The binder covers a surface of the DUF6922 domain-containing protein from Bacteroidota that is built from both helices and loops. The loops supply most of its aromatic side chains, some from early in the chain and some from the C-terminal tail. The helices add a methionine and several charged residues.

Target sequence: MEKLTKNIPNLHPKFFWDFRFDSIDWDGGYKMVIARIVERGGQDQIDEIVRFYGREKVIKAVREEISFLPNYAIEDALKFFPELKKEEMHCYVNRKDKPYHWI

Starting design, a helical minibinder of 92 residues: SGVRRLERLADEIERAINEEDVPEAARLIFEFIDVVGRMPLSEYTKERIRDKLHLLYFFASLIKDNPAVFRSFDRQGYVELAREVARIIKQQ

This is the structural model for those sequences.
Amino acid sequence: MEKLTKNIPNLHPKFFWDFRFDSIDWDGGYKMVIARIVERGGQDQIDEIVRFYGREKVIKAVREEISFLPNYAIEDALKFFPELKKEEMHCYVNRKDKPYHWI
Amino acid sequence: SGVRRLERLADEIERAINEEDVPEAARLIFEFIDVVGRMPLSEYTKERIRDKLHLLYFFASLIKDNPAVFRSFDRQGYVELAREVARIIKQQ
Repeated sequence: MEKLTKNIPNLHPKFFWDFRFDSIDWDGGYKMVIARIVERGGQDQIDEIVRFYGREKVIKAVREEISFLPNYAIEDALKFFPELKKEEMHCYVNRKDKPYHWI
Repeated sequence: SGVRRLERLADEIERAINEEDVPEAARLIFEFIDVVGRMPLSEYTKERIRDKLHLLYFFASLIKDNPAVFRSFDRQGYVELAREVARIIKQQ
């Protein structure tokens, strides 16, 4: 029987305390993983999601697929990914006029 | 009162989660956040609840966009998170 090679990112479980870590779909759930690491991870975790998913997939997710990041995480995303412009980010454009913009 | 509204919403969220009614759970969580966002809250209270609201928003957004991840979450943890937000606001 051929052994399946498990390909998962080397991310610290502490960032996923609210998940059943062994149940995370790292491939299909990439938007969630990227959003969590941009919000709460440091540069080392950012480097790992870039390695695992590829830079273009990460940039696309942050720009147009992630629907929410808190304000500080939007600013951090711009530092991690100089290619990004705030005005292009879906999570910024879609909620800047909401009454809970302070979140 | 706004706090009683939040407490009722937290109970409705728990019911929707227990019934695995993913669209309703997401809708209720967004309503909860909207109610909080409209309330007259001190800056101190906002600072205490901001991260909790980020987590609630994250959960609601994700299960709305990808219902398959619903069962991967510690969902009762999110119900308790909503109740904690209401509790903090009540103590304001």

In the starting design, the binder's second helix and the beginning of its third meet the target's tail, from Pro99 to Ile103. The third helix continues across target Phe68, Trp17 and Met32, while the fourth and fifth helices and the loop between them lie along target Asp18 to Ser23. All structures and effects described here come from computation, and none has been measured by experiment. Each variant is made from the best design so far and compared with it.

The predicted effect of Asn66Gln is to strengthen binding greatly. In the binder loop after the third helix, asparagine only grazes target Gly28. Glutamine carries the same amide one methylene farther out and forms a hydrogen bond to the backbone of that glycine, so the extra reach probably explains the gain. Elsewhere, binder Asp34 comes to rest on target Tyr100. The substitution is carried forward.

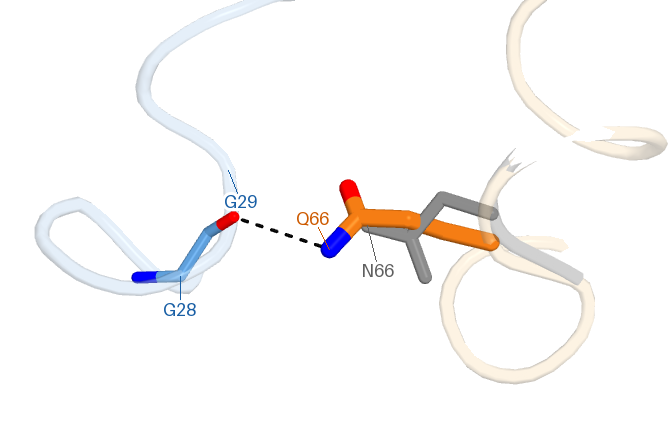
Asn66Gln beside target Gly28 and Gly29, with the old side chain in gray, the new one in orange and target residues in blue. These views use one predicted model apiece and draw its polar contacts as dashes; the text goes by what most predictions agree on, which may be fewer bonds.

Were the binder to take on Gly37Arg + Lys52Met, the expected result would be weaker binding. Gly37, in the second helix, lies at the edge of contact with target Tyr100, Trp102 and Ile103. Arginine presses against Tyr100 and Ile103, and binder Asp34 loses its contact with that tyrosine. Position 52, in the third helix, has no lasting contact as either lysine or methionine. A long, charged side chain may crowd the target's nonpolar tail, although the two effects cannot be separated. Neither substitution is kept.

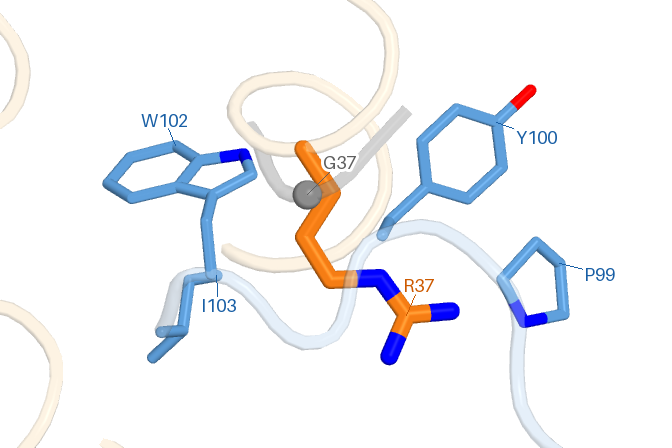
Gly37Arg with target Pro99, Tyr100, Trp102 and Ile103.

Versus the best design so far, Ile33Leu + Tyr57Ala is predicted to bind far better. Both positions keep their partners: residue 33, in the second helix, rests on target Tyr100, and residue 57, in the third, on target Phe68. Their surroundings shift, however. Binder Asp34 moves from target Tyr100 to Pro99, binder Arg50 settles against target Trp102 as binder Val36 and Ile49 leave it, and binder Phe73 reaches target Met32. Leucine's shape may suit the tyrosine better, or alanine may relieve crowding beside Phe68, but neither can be credited alone. Both are carried forward.

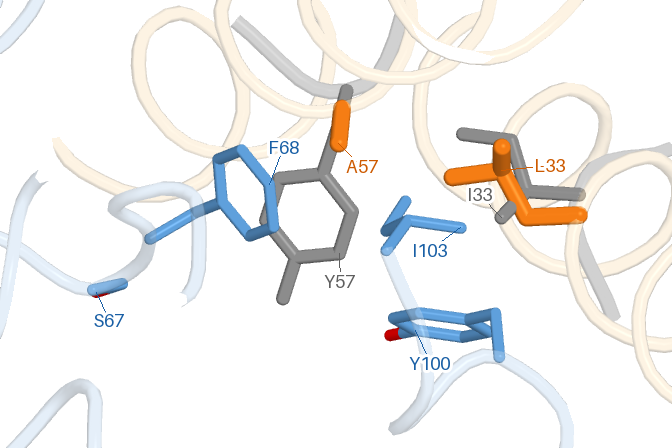
Ile33Leu + Tyr57Ala with target Ser67, Phe68, Tyr100 and Ile103.

For the Asp34Lys + Ser72Thr variant, computed affinity stays about level. In the second helix, lysine keeps aspartate's contact with target Pro99 and extends to Tyr100. In the fourth, threonine preserves the main-chain hydrogen bond to target Arg20 and exchanges Met32 for Phe19, Ser23 and Ile24. Binder Asp74 also fits more closely against target Asp18. The added contacts bring no evident benefit, and the pair is set aside.

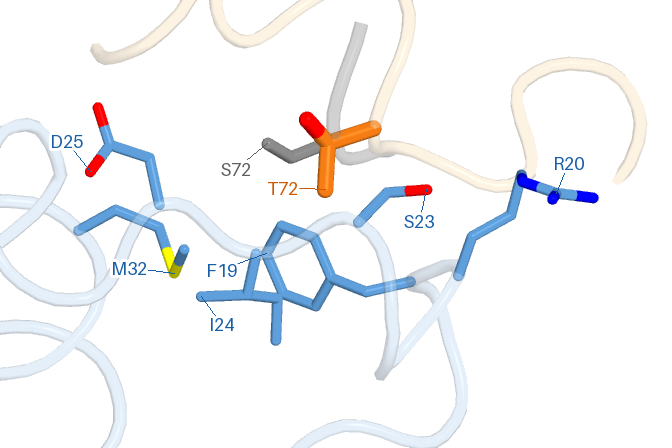
Ser72Thr among target Phe19, Arg20, Ser23, Ile24 and Met32.

What Leu33Val does to modelled binding is weaken it sharply. Leucine lies against target Tyr100, whereas valine loses the ring and only brushes target Ile103. Nearby, binder Asp34 regains Tyr100, and binder Ile49 takes over from Arg50 in packing against target Trp102. Valine is shorter and branches close to the backbone, so it probably cannot span the gap to the tyrosine as leucine and isoleucine both do. Leu33 stays.

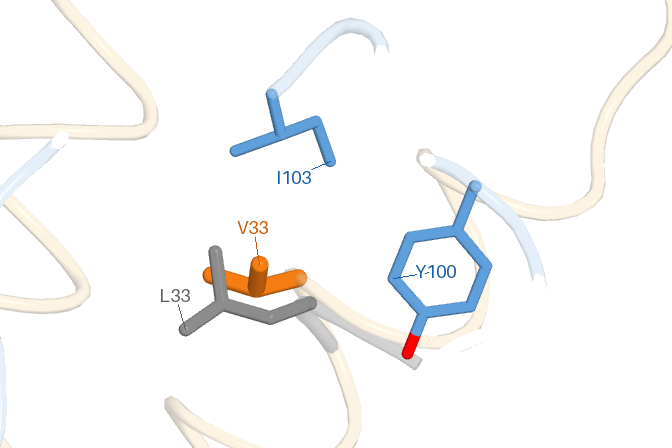
Leu33Val with target Tyr100 and Ile103.

If the binder took on Gly37Tyr + Val69His, the predicted result would be a drop in binding. Tyrosine lies against target Tyr100, Trp102 and Ile103, where glycine hardly meets the tail. Histidine, in the fourth helix, keeps valine's contact with target Met32, adds Asp25 and Gly29, and hydrogen-bonds to the Gly28 backbone. Binder Gln66 also reaches target Lys31. Against these gains, binder Leu33, Asp34 and Arg50 all lose their packing on the tail. Both variants with a large residue at 37 thus fare worse, suggesting that bulk there displaces useful contacts, though each includes a second substitution. This pair is dropped.

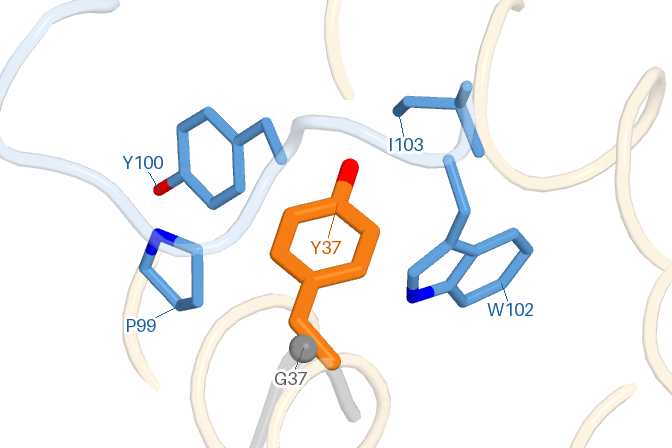
Gly37Tyr with target Pro99, Tyr100, Trp102 and Ile103.

Compared with the best design so far, Arg38Gln is expected to bind about equally well. Either side chain reaches from the second helix to target Pro99. The contact probably depends on the methylene groups that both possess, with little need for a positive charge. Arg38 is retained.

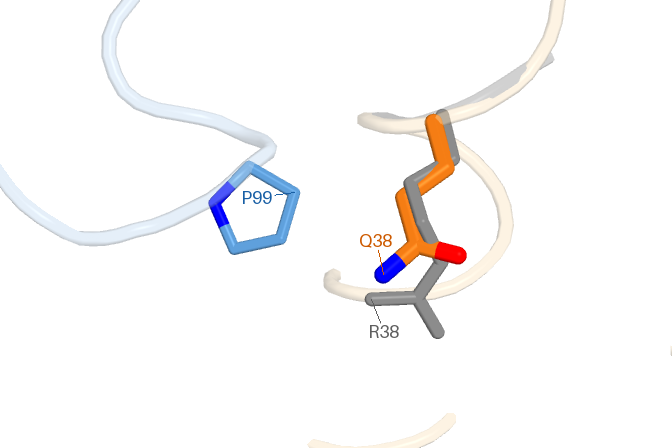
Arg38Gln beside target Pro99.

For the Arg71Pro variant, predicted affinity for the target rises. This position in the fourth helix makes only glancing contact with target Arg20 and Ser23, before and after, so the contacts do not explain the result. Proline might restrict the backbone to a useful shape, or the removal of a positive charge near Arg20 might help, but both ideas are conjecture. Pro71 is carried forward.

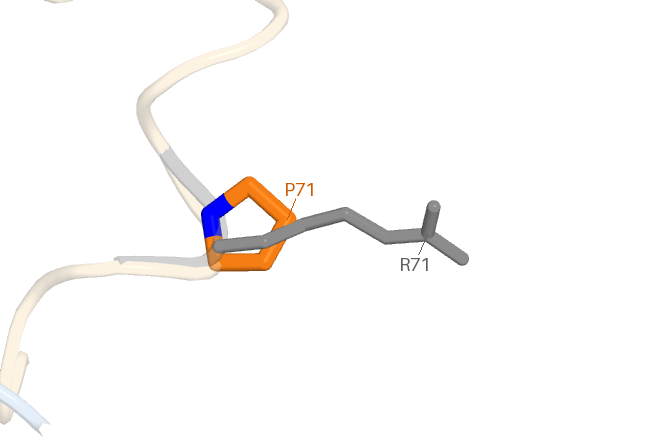
Arg71Pro, with no target residue near enough to be drawn.

The computed effect of Phe58Leu is to leave binding much as it is. From the third helix, phenylalanine touches target Phe19, Ala35 and Arg36. Leucine meets target Phe68 instead. Meanwhile, binder Phe73 gains a backbone hydrogen bond to target Arg20, and binder Val69 parts from target Met32. Gains and losses appear to balance, suggesting that an aromatic ring is not essential here. The design keeps Phe58.

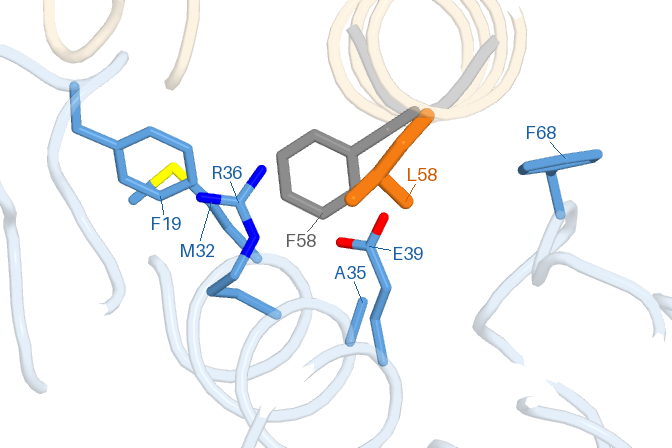
Phe58Leu among target Phe19, Met32, Ala35, Arg36, Glu39 and Phe68.

Were the binder to take on Ser72Thr alone, no appreciable change in binding would be expected. Threonine, with its extra methyl group, adds contact with target Phe19 and Ile24 but lacks serine's hydrogen bond to the backbone of target Ser23. Both residues touch target Met32 and pair with target Arg20 through the main chain. That pairing uses no side-chain atoms, which may explain why threonine is tolerated both here and alongside Asp34Lys. Ser72 remains.

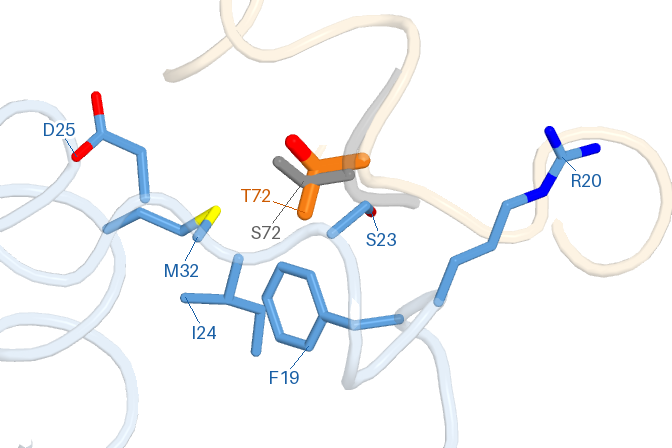
Ser72Thr with target Phe19, Arg20, Ser23, Ile24, Asp25 and Met32.

Against the best design so far, Ser61Glu is predicted to bind worse. Serine, in the third helix, scarcely reaches target Ser67 and Phe68, while glutamate lies against both. A carboxylate is costly to strip of water, and this one gains no salt bridge in return, which may make the closer contact a liability. The substitution is not kept.

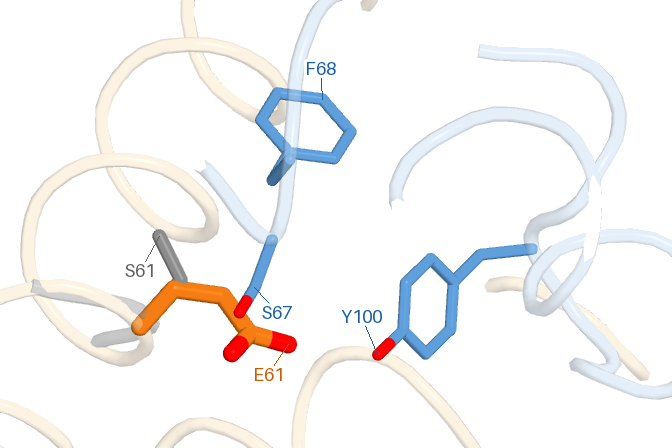
Ser61Glu with target Ser67, Phe68 and Tyr100.

With Tyr78Trp, modelled affinity falls. Tyrosine, in the fifth helix, both rests against target Asp18 and hydrogen-bonds to it. Tryptophan keeps the contact without the bond. The neighborhood also rearranges: binder Val69, Ser72 and Phe73 leave target Met32 as binder Phe58 moves onto it, and binder Leu62 and Pro71 pick up target Phe19 and Arg20, respectively. Loss of the tyrosine hydroxyl is a plausible cause, perhaps compounded by the larger ring. Tyr78 stays.

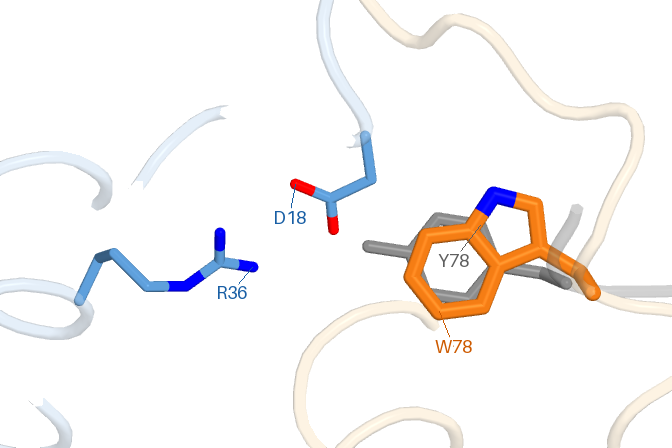
Tyr78Trp with target Asp18 and Arg36.

What Leu55Arg + Tyr78Phe does to predicted binding is weaken it. Leucine, in the third helix, offers a nonpolar surface to target Trp17, whereas arginine only skims that ring and sits near the like charge of target Arg40. Phenylalanine, lacking the hydroxyl, has no steady hold on target Asp18. Binder Ser72 and Phe73 again give way to Phe58 on target Met32. Either substitution could be responsible, although the result agrees with Tyr78Trp in suggesting that the hydrogen bond matters. Neither is adopted.

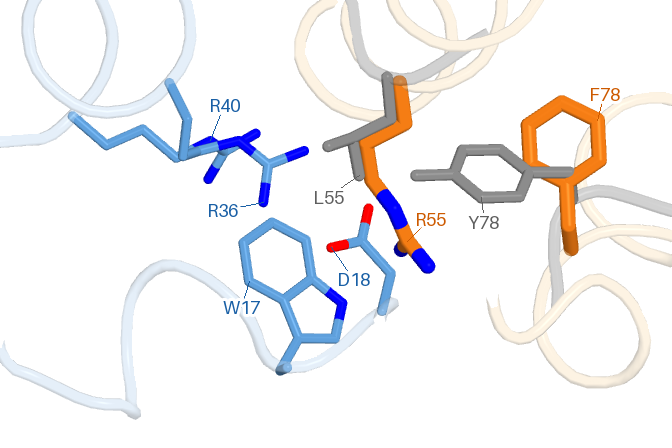
Leu55Arg + Tyr78Phe with target Trp17, Asp18, Arg36 and Arg40.

Giving the binder Asp34Glu would be expected to leave binding essentially unchanged. The longer side chain keeps target Pro99 and adds Tyr100, just as lysine does in the Asp34Lys + Ser72Thr variant. Opposite charges make the same contacts with similar outcomes, so charge seems to matter little at this position. Asp34 is retained.

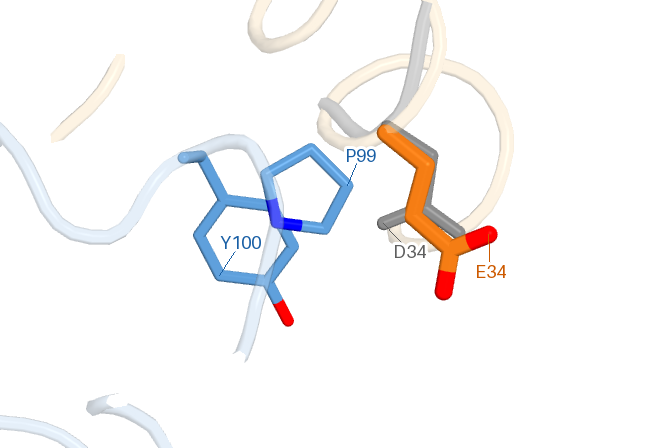
Asp34Glu beside target Pro99 and Tyr100.

Versus the best design so far, Val36Leu is computed to bind about as well. Valine, in the second helix, is almost out of reach of target Trp102, and leucine closes the gap. Binder Asp74 also gains contact with target Phe19. The tryptophan already lies against binder Leu41, Lys46, Arg50 and Leu53, so further cover may add little. Val36 remains.

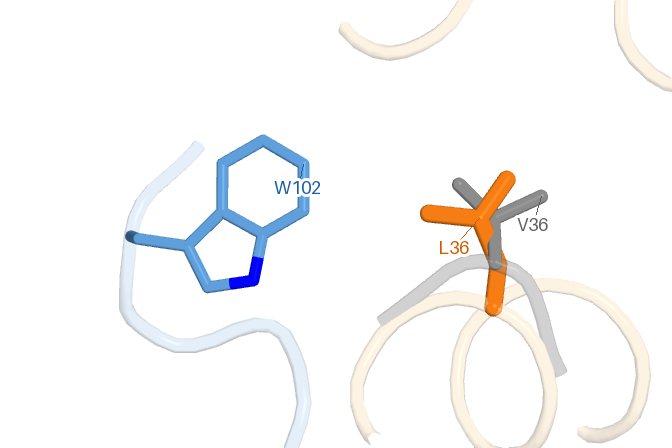
Val36Leu beside target Trp102.

For the Phe73Val variant, predicted affinity falls. From the loop after the fourth helix, phenylalanine bridges target Phe19 and Met32, while valine reaches only Phe19. Binder Val69 also loses Met32, and binder Ser72 loses its hydrogen bond to target Ser23. New contacts from binder Phe58, Leu62 and Gln66 evidently do not compensate. The large ring probably fills space that helps seat this whole segment, and Phe73 is kept.

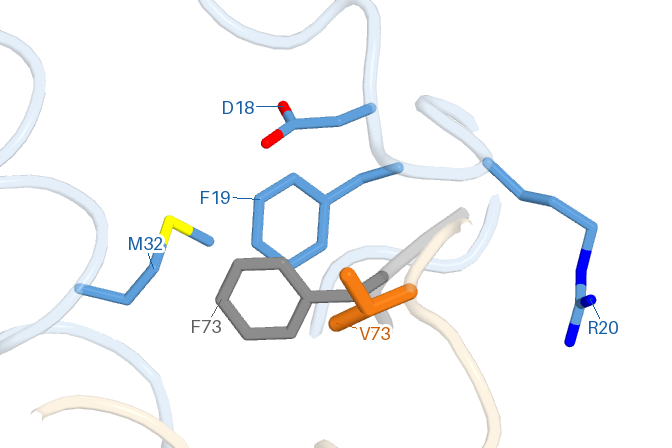
Phe73Val with target Asp18, Phe19, Arg20 and Met32.

The best design overall carries Ile33Leu + Tyr57Ala + Asn66Gln + Arg71Pro. It is predicted to bind far better than the starting design, and its interface is modelled with confidence.

Its sequence is: SGVRRLERLADEIERAINEEDVPEAARLIFEFLDVVGRMPLSEYTKERIRDKLHLLAFFASLIKDQPAVFPSFDRQGYVELAREVARIIKQQ

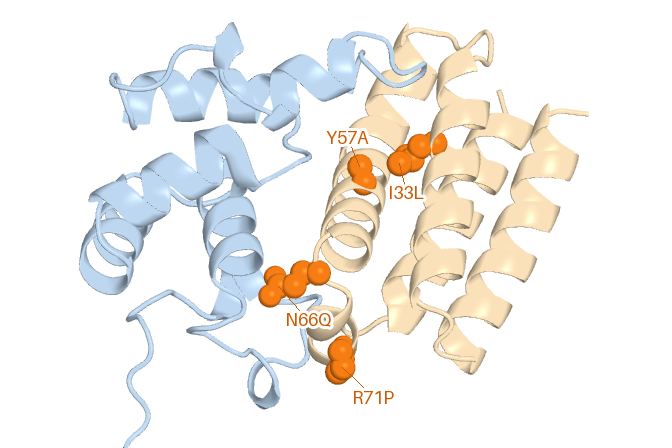
The whole final complex, with the target in pale blue, the binder in pale orange and the side chains that differ from the start as orange spheres.

The predictions favor a binder that meets this target's aromatic loops with nonpolar side chains of well-matched size. At the tail, they favor leucine at binder position 33 against target Tyr100, with binder Leu41, Lys46, Arg50 and Leu53 around target Trp102. Alanine at 57 suits target Phe68, at least together with Leu33. Farther along, they favor leucine at 55 against target Trp17, phenylalanine or leucine at 58, and phenylalanine at 73 across target Phe19 and Met32. The preferred polar contacts are glutamine at 66 to the backbone of target Gly28 and tyrosine at 78 to target Asp18. The best design also holds main-chain hydrogen bonds from positions 72 and 74 and an untested salt bridge from binder Asp51 to target Arg40. Proline is favored at 71 for reasons that remain unclear.

Binder positions 34, 36, 38 and 72 tolerate the alternatives tried. The predictions argue against shortening 33 or 73 to valine, placing glutamate at 61 or giving up the hydroxyl at 78, and, less certainly, against bulk at 37 or arginine at 55. On this surface, they reward a side chain's fit more consistently than the amount of contact it adds.